# Substitutions in a nanobody directed at a YgiT-type zinc finger protein

The target is a bacterial protein containing a YgiT-type zinc finger domain, and the binder is a nanobody (VHH) of 124 residues. Every structure described here, like every gain, loss or tie in binding, comes from computation rather than measurement.

Target sequence: MKHCSIHGCPGEYFKQVINHLVTMSGKPVIIENVPAEVCQVCGDTLLDIETAEAIEGLLANPGQPVHTVPAYAMPEKAMAA

Starting binder: QVQLQQSGGGLVQAGGSLRLSCAASGRSDRIYTMGWFRQAPGKEREFVGGILWYTGRTTYADSVRGRFTISRDDAKATVYLQMNSLKPEDTAVYYCATDAGRVRLGGFGDFDIWGQGTQVTVSS

Computed backbone of the complex, before any changes:
Amino acid sequence: MKHCSIHGCPGEYFKQVINHLVTMSGKPVIIENVPAEVCQVCGDTLLDIETAEAIEGLLANPGQPVHTVPAYAMPEKAMAA
Amino acid sequence: QVQLQQSGGGLVQAGGSLRLSCAASGRSDRIYTMGWFRQAPGKEREFVGGILWYTGRTTYADSVRGRFTISRDDAKATVYLQMNSLKPEDTAVYYCATDAGRVRLGGFGDFDIWGQGTQVTVSS
């Protein structure tokens, strides 16, 4: 188990699968089932190089989405503030 | 194992510009998350700025904000530090750094792979 590398963080990284939100051409895209190491205290998240390369390959040639999710925008009042 | 090769640097007059380069090679020749640091004689190493992987988001120390710009060229596996409006207090050895075998999704922590260092000297 590796200690967190964020200065002052006493946590350790644990392996888990995450959903990763990226912005592609100004639009949000969710990459599901991403293997990662996540610090249980501060949430710092590390990917293996191979995982990062797989994500980049997917984004360069995504094909059909496996499903879609609803998206909601903050009301106009909140945006004006 | 990834290795970082730095280039650029040198002597420049105050108000001038320099561009530093940091090229990745070895097992992975792609730049993901990268930090720039500097160390002046007799001082502790300080963070200058960094660039995050997929977003290209950059963050800068207050002392260089507005004057320094970080960019990358994925085809060359190279990250650049463009330094404009240089001041004598920018004189230091500059280092680029990244993590071995992994990619941070956010933040600039203690990196484990460092470039060899590039001297930048700004004369008045």

Numbering is sequential along each chain and follows no antibody scheme. Residues belong to the binder unless marked as the target's.

The target's site combines a strand running from G43 to D48, the helix that follows it, neighbouring strand residues including H20 and V22, and a loop bearing S5 and I6. It mixes hydrophobic and acidic side chains. In the starting design, CDR3 pairs with the strand through backbone hydrogen bonds, while CDR1 and CDR2 meet the helix. This design is the current lead until a variant improves on it.

## Trial 1: D29S

The D29S variant is predicted to bind about as tightly as the current lead, which stays in place. Neither aspartate nor serine at this CDR1 position holds a steady contact with the target, so the charge seems to matter little in this pose.

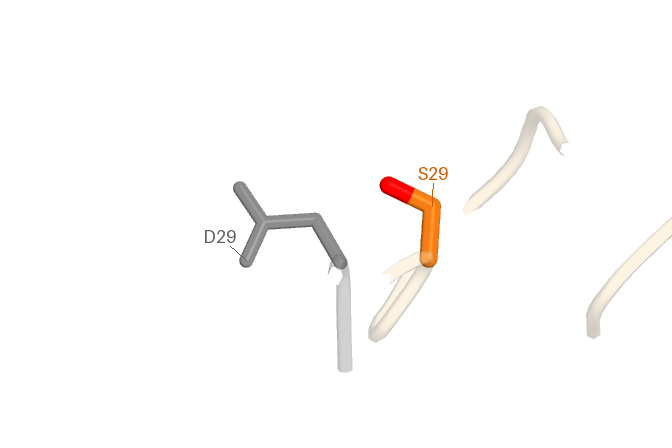
D29S, with no target residue near enough to draw; close-ups show old side chains in gray, new ones in orange and target residues in blue. Each close-up shows one of several predicted models, with close polar atoms joined by dashes; a bond that most other predictions lack is treated as absent in the text.

## Trial 2: R30Y

With R30Y, the binder likely ranks below the current lead in predicted binding. R30 of CDR1 packs against target E56 and forms a salt bridge with it, which neutral tyrosine cannot do. That loss is a plausible cause, although the variant cannot be placed reliably on the target.

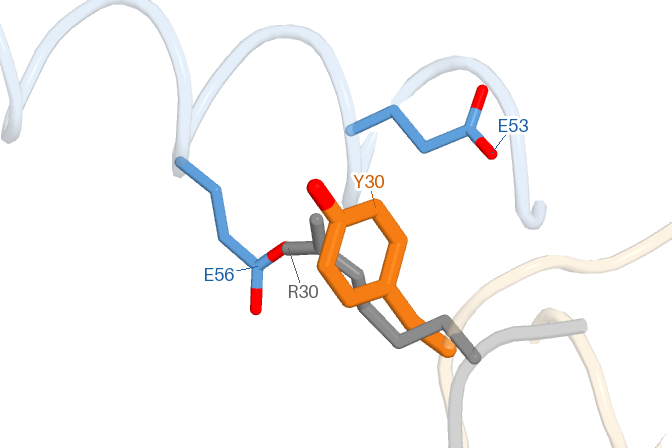
R30Y overlaid on the earlier pose, with target E53 and E56.

## Trial 3: Y32H+R104M+G109E

Y32H+R104M+G109E seems to hurt modelled binding. In the current lead, Y32 rests on target I49 and A52, while R104 hydrogen-bonds to target S5 and forms a salt bridge with target D44. G109 only grazes the target loop. Methionine cannot replace those polar bonds, but with three substitutions and no dependable pose, the cause remains open.

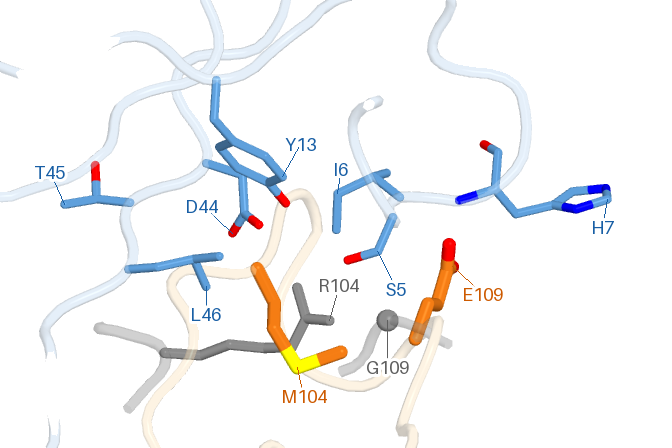
R104M and G109E overlaid on the earlier pose, with target S5, I6, D44 and L46.

## Trial 4: W53L

Consider W53L, which tends to worsen predicted binding here. W53 of CDR2 lies across target L47, A52, I55 and E56 and hydrogen-bonds to the last. Leucine is smaller and lacks a side-chain donor, so it probably cannot fill that role in this arrangement. Its own placement is uncertain.

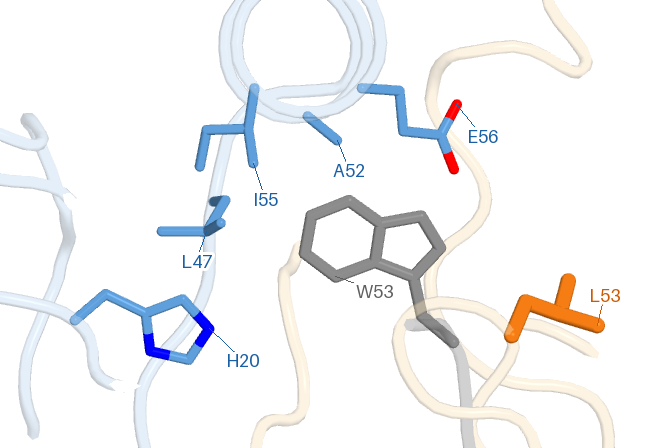
W53L overlaid on the earlier pose, with target L47, A52, I55 and E56.

## Trial 5: S28N+Y54F+R102G

Once S28N+Y54F+R102G is introduced, binding is expected to decrease relative to the current lead. S28 scarcely reaches target I49, Y54 packs on target V22, and R102 packs on target L46. Glycine removes a like charge near target K2, but also removes packing and may loosen CDR3. No trustworthy pose emerges, and the three effects cannot be separated.

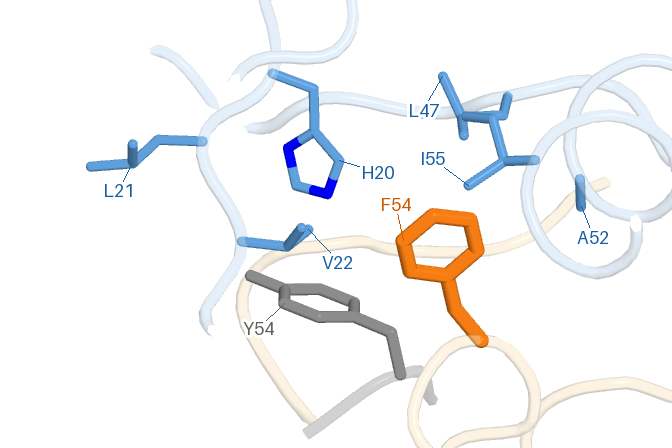
Y54F with target H20, V22, L47 and A52.

## Trial 6: L105F

The L105F variant is computed to be a weaker binder than the current lead. L105 of CDR3 nestles among target H20, T45 and L47, and its backbone pairs with target T45. A rigid aromatic ring may fit this space poorly, though the variant's pose is too uncertain to show it.

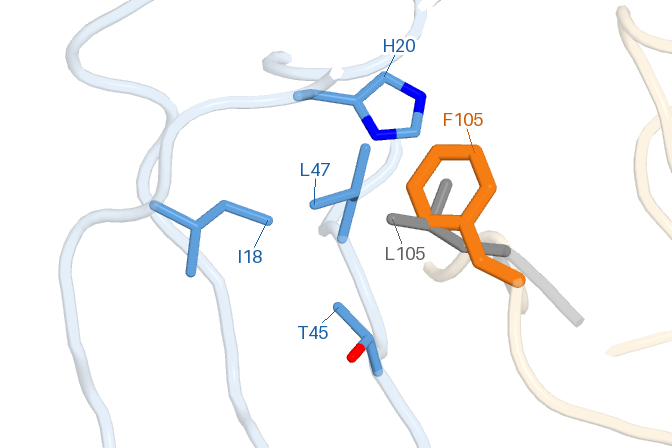
L105F with target I18, H20, T45 and L47.

## Trial 7: G101V+R102S+R104A

The G101V+R102S+R104A variant is predicted to bind less tightly than the current lead and has no well-defined pose. G101 makes a backbone hydrogen bond with target I49, and both arginines pack on target L46. Shortening them plausibly costs that packing and the R104 salt bridge, but no single substitution can be blamed.

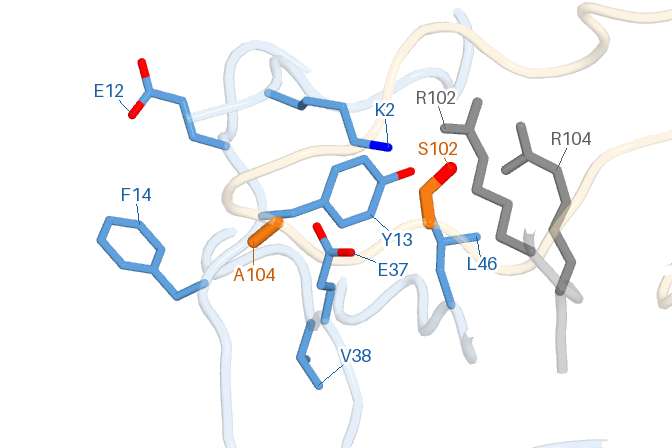
R104A and R102S overlaid on the earlier pose, with target K2, Y13, E37 and L46.

## Trial 8: Y32K+T55I+G101D

With Y32K+T55I+G101D, the binder ranks far above the current lead in predicted binding, and all three substitutions are carried forward. K32 still packs on target I49 and adds salt bridges to target E53 and E56. Where T55 had no steady contact, I55 of CDR2 packs on target V22 and L59. D101 gives up the backbone bond to target I49 and only brushes the surface.

The pose also shifts. R30 exchanges target E56 for E50 as its salt-bridge partner, and W53 loses its packing on target A52 and I55, while Y54 gains target A52. A positive charge beside the acidic helix and added hydrophobic contact could both explain the gain, but neither is isolated.

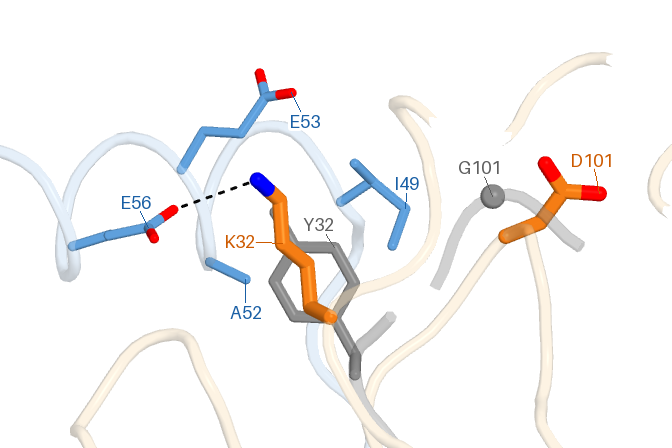
Y32K and G101D with target I49, A52, E53 and E56.

## Trial 9: I55S+A100P

I55S+A100P appears to weaken predicted binding. Small, polar S55 loses the packing on target V22 and L59 and hardly reaches target T23. Position 100 skims target I49 as either residue, and K32 loses its packing there. The missing hydrophobic contact is a likely cause, although proline may also constrain CDR3.

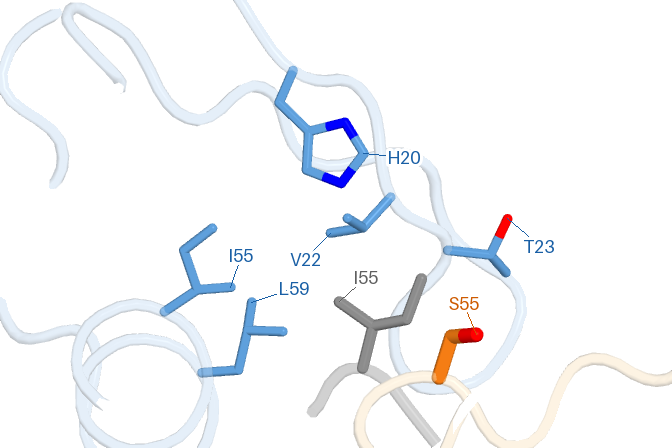
I55S with target V22, T23 and L59.

## Trial 10: V103I+L105M

Consider V103I+L105M, which tends to lower modelled binding. Both CDR3 residues keep their backbone bonds to the target strand. I103 adds packing on target I49, and M105 reaches target I18 while retaining the leucine's partners. These contacts do not explain the decline, and show that touching more of the target need not help.

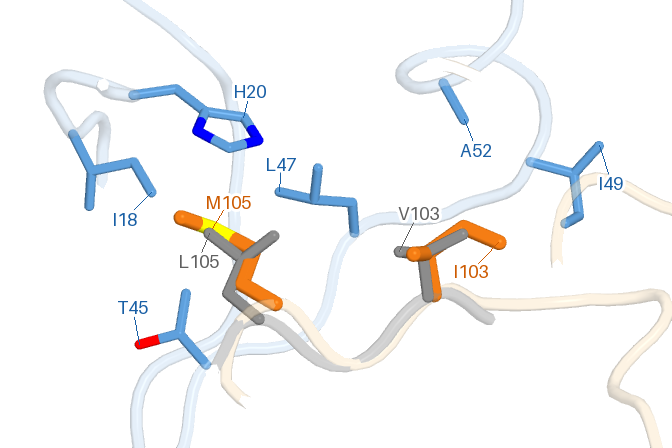
L105M and V103I with target I18, H20, T45, L47 and I49.

## Trial 11: G106N

Once G106N is made, binding is expected to increase, and the variant becomes the current lead. G106 has no steady contact, whereas asparagine hydrogen-bonds to both the backbone and the side chain of target T45. Its amide probably helps by extending the polar pairing along the strand. Elsewhere, R57 gains a hydrogen bond to the backbone of target L21.

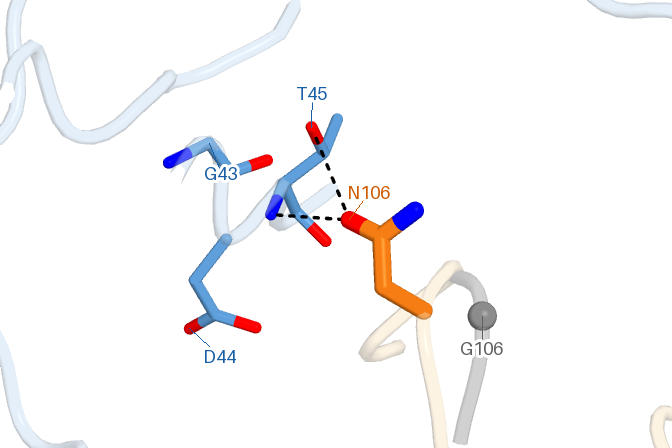
G106N with target G43, D44 and T45.

## Trial 12: F111L

The F111L variant is predicted to be a stronger binder than the current lead and replaces it. Neither residue holds a contact with the target, so the effect is presumably indirect. The smaller side chain may let CDR3 settle differently, since R104 now packs on target I6 and D110 hydrogen-bonds to the backbone of target H7.

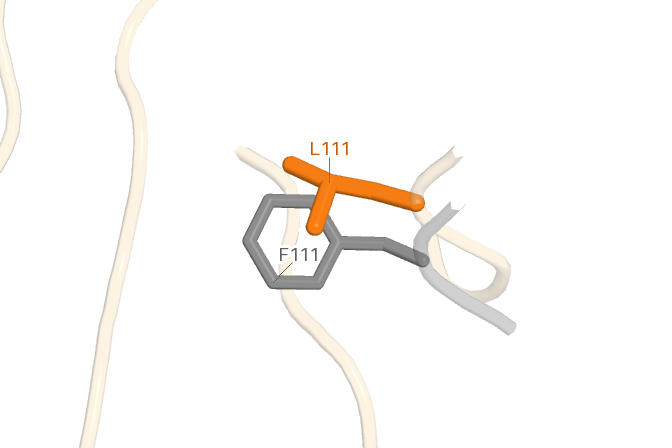
F111L, with no target residue near enough to draw.

## Trial 13: D29S

The D29S variant is now predicted to bind less tightly than the current lead. D29 lightly touches target I49 and E53, serine makes no steady contact, and Y54 loses its packing on target L47. These small changes offer no clear explanation, but the contrast with trial 1 shows that a substitution's effect depends on its background.

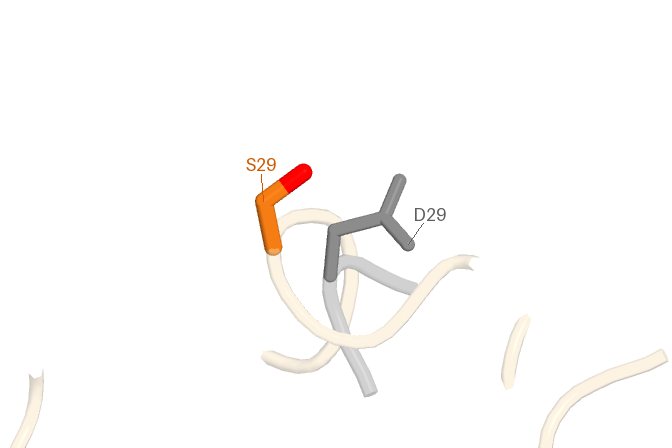
D29S, with no target residue within drawing range.

## Trial 14: R30Y

With R30Y, the binder falls far below the current lead in predicted binding. R30 now packs on target I49 and forms a salt bridge with target E50, while tyrosine loses the bridge and makes only glancing contact. The CDR3 contacts gained in trial 12 also disappear. In both poses, the acidic helix seems to favor a positive charge here.

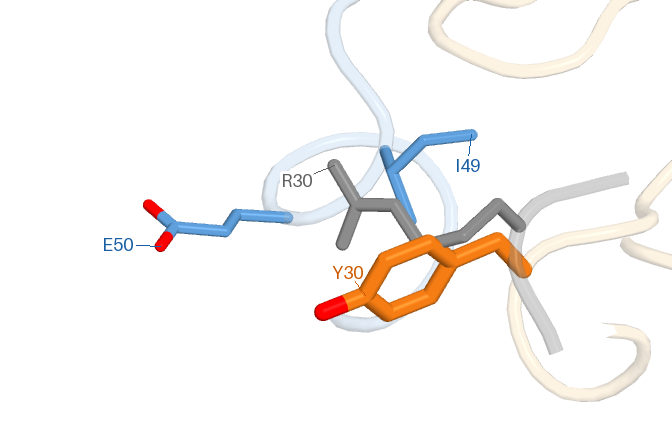
R30Y with target I49 and E50.

## Trial 15: W53L+G109E

W53L+G109E seems to help modelled binding, and the pair enters the current lead. W53 by now only grazes target E56, as does leucine, which may explain why a substitution that hurt in trial 4 is accommodated. E109 packs on target I6, where glycine had no steady contact, and K32 gains packing on target A52 and E56. The credit cannot be divided between the two substitutions.

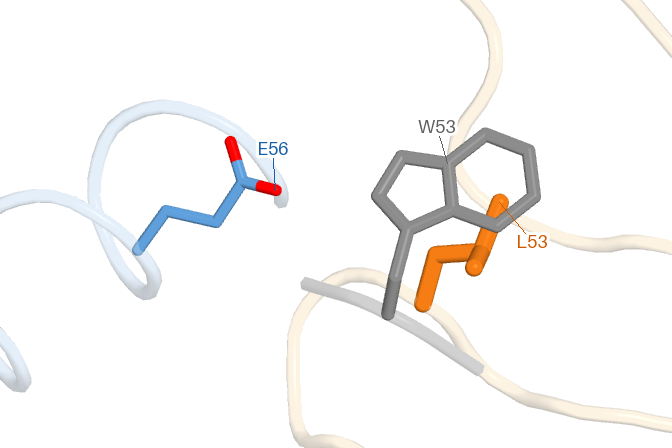
W53L with target E56.

## Trial 16: I55L+R104H+D110Y

Consider I55L+R104H+D110Y, which sharply worsens predicted binding. L55 keeps target V22 but loses target L59. H104 still packs on target L46 and hydrogen-bonds to target D44, yet lacks the arginine's salt bridge, its hydrogen bonds to target S5 and Y13, and its packing on target I6. Y110 touches target S5 without the aspartate's hydrogen bond. Position 104 loses the most, though all three may contribute.

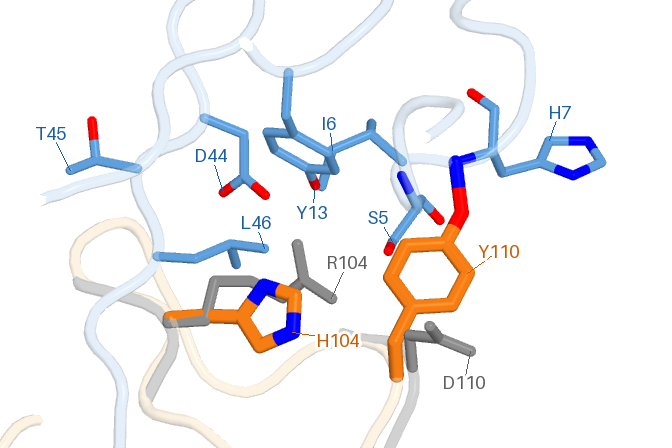
R104H and D110Y with target S5, I6, Y13, D44 and L46.

## Trial 17: L105I

Once L105I is introduced, binding is expected to stay level, and the current lead is retained. Isoleucine preserves the packing on target H20, T45 and L47 and the backbone bond. Unlike phenylalanine, it matches leucine in size and aliphatic character, which probably explains the tolerance. A new salt bridge between R102 and target E37 brings no evident net benefit.

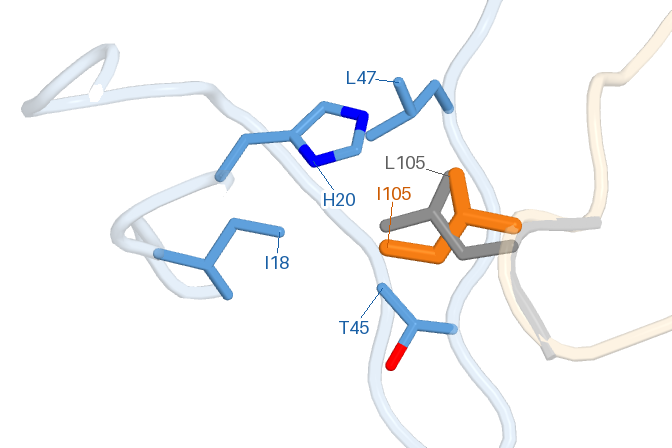
L105I with target I18, H20, T45 and L47.

## Trial 18: R30E+I55P

The R30E+I55P variant is computed to be a far weaker binder than the current lead. E30 still packs on target I49, but loses the salt bridge to target E50 and brings negative charge to an acidic helix. P55 keeps only target V22 and may distort CDR2, where Y54 and R57 also lose contacts. Either substitution could account for the drop.

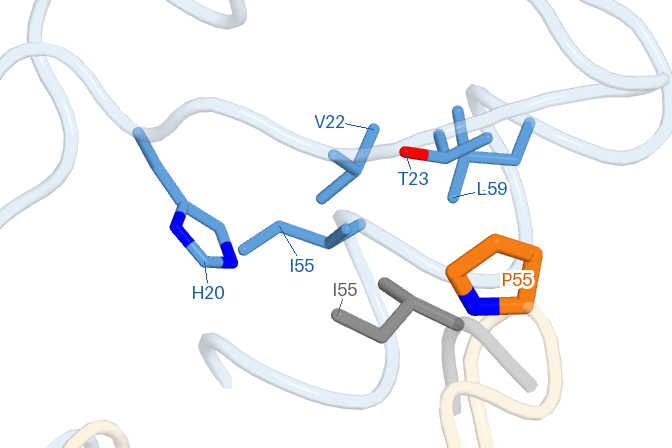
I55P with target V22, T23 and L59.

## The resulting design

The best design is the variant from trial 15, carrying Y32K+W53L+T55I+G101D+G106N+G109E+F111L. It is predicted to bind far better than the starting binder, with a confidently modelled interface.

Final binder: QVQLQQSGGGLVQAGGSLRLSCAASGRSDRIKTMGWFRQAPGKEREFVGGILLYIGRTTYADSVRGRFTISRDDAKATVYLQMNSLKPEDTAVYYCATDADRVRLNGFEDLDIWGQGTQVTVSS

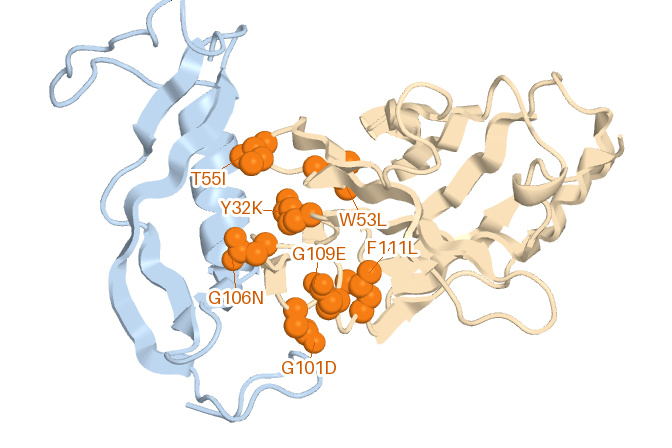
The whole final complex, with the target in pale blue, the binder in pale orange and side chains that differ from the start as orange spheres.

## What the target wants from a binder

Against the acidic helix, the predictions favor long, positive side chains in CDR1, with R30 meeting target E50 and K32 meeting target E56. In CDR2, they favor hydrophobic I55 spanning target V22 and L59, beside Y54, which covers target H20, L47 and part of the helix.

Along the strand, the favored designs keep the backbone pairing of V103 and L105 with target L47 and T45. Position 105 suits leucine or isoleucine, and position 106 suits asparagine. R104 links target D44 and L46 to the loop bearing target S5 and I6, which D110 and E109 also contact. Leucine is preferred to phenylalanine at 111, away from the interface.

The predictions argue against tyrosine at 30 and phenylalanine at 105. Variants that make position 30 acidic, or replace I55 or R104, also fare worse, although those changes come only in combinations. Because positions 29 and 53 give different outcomes as the design changes, each preference is best read in the context of its modelled pose.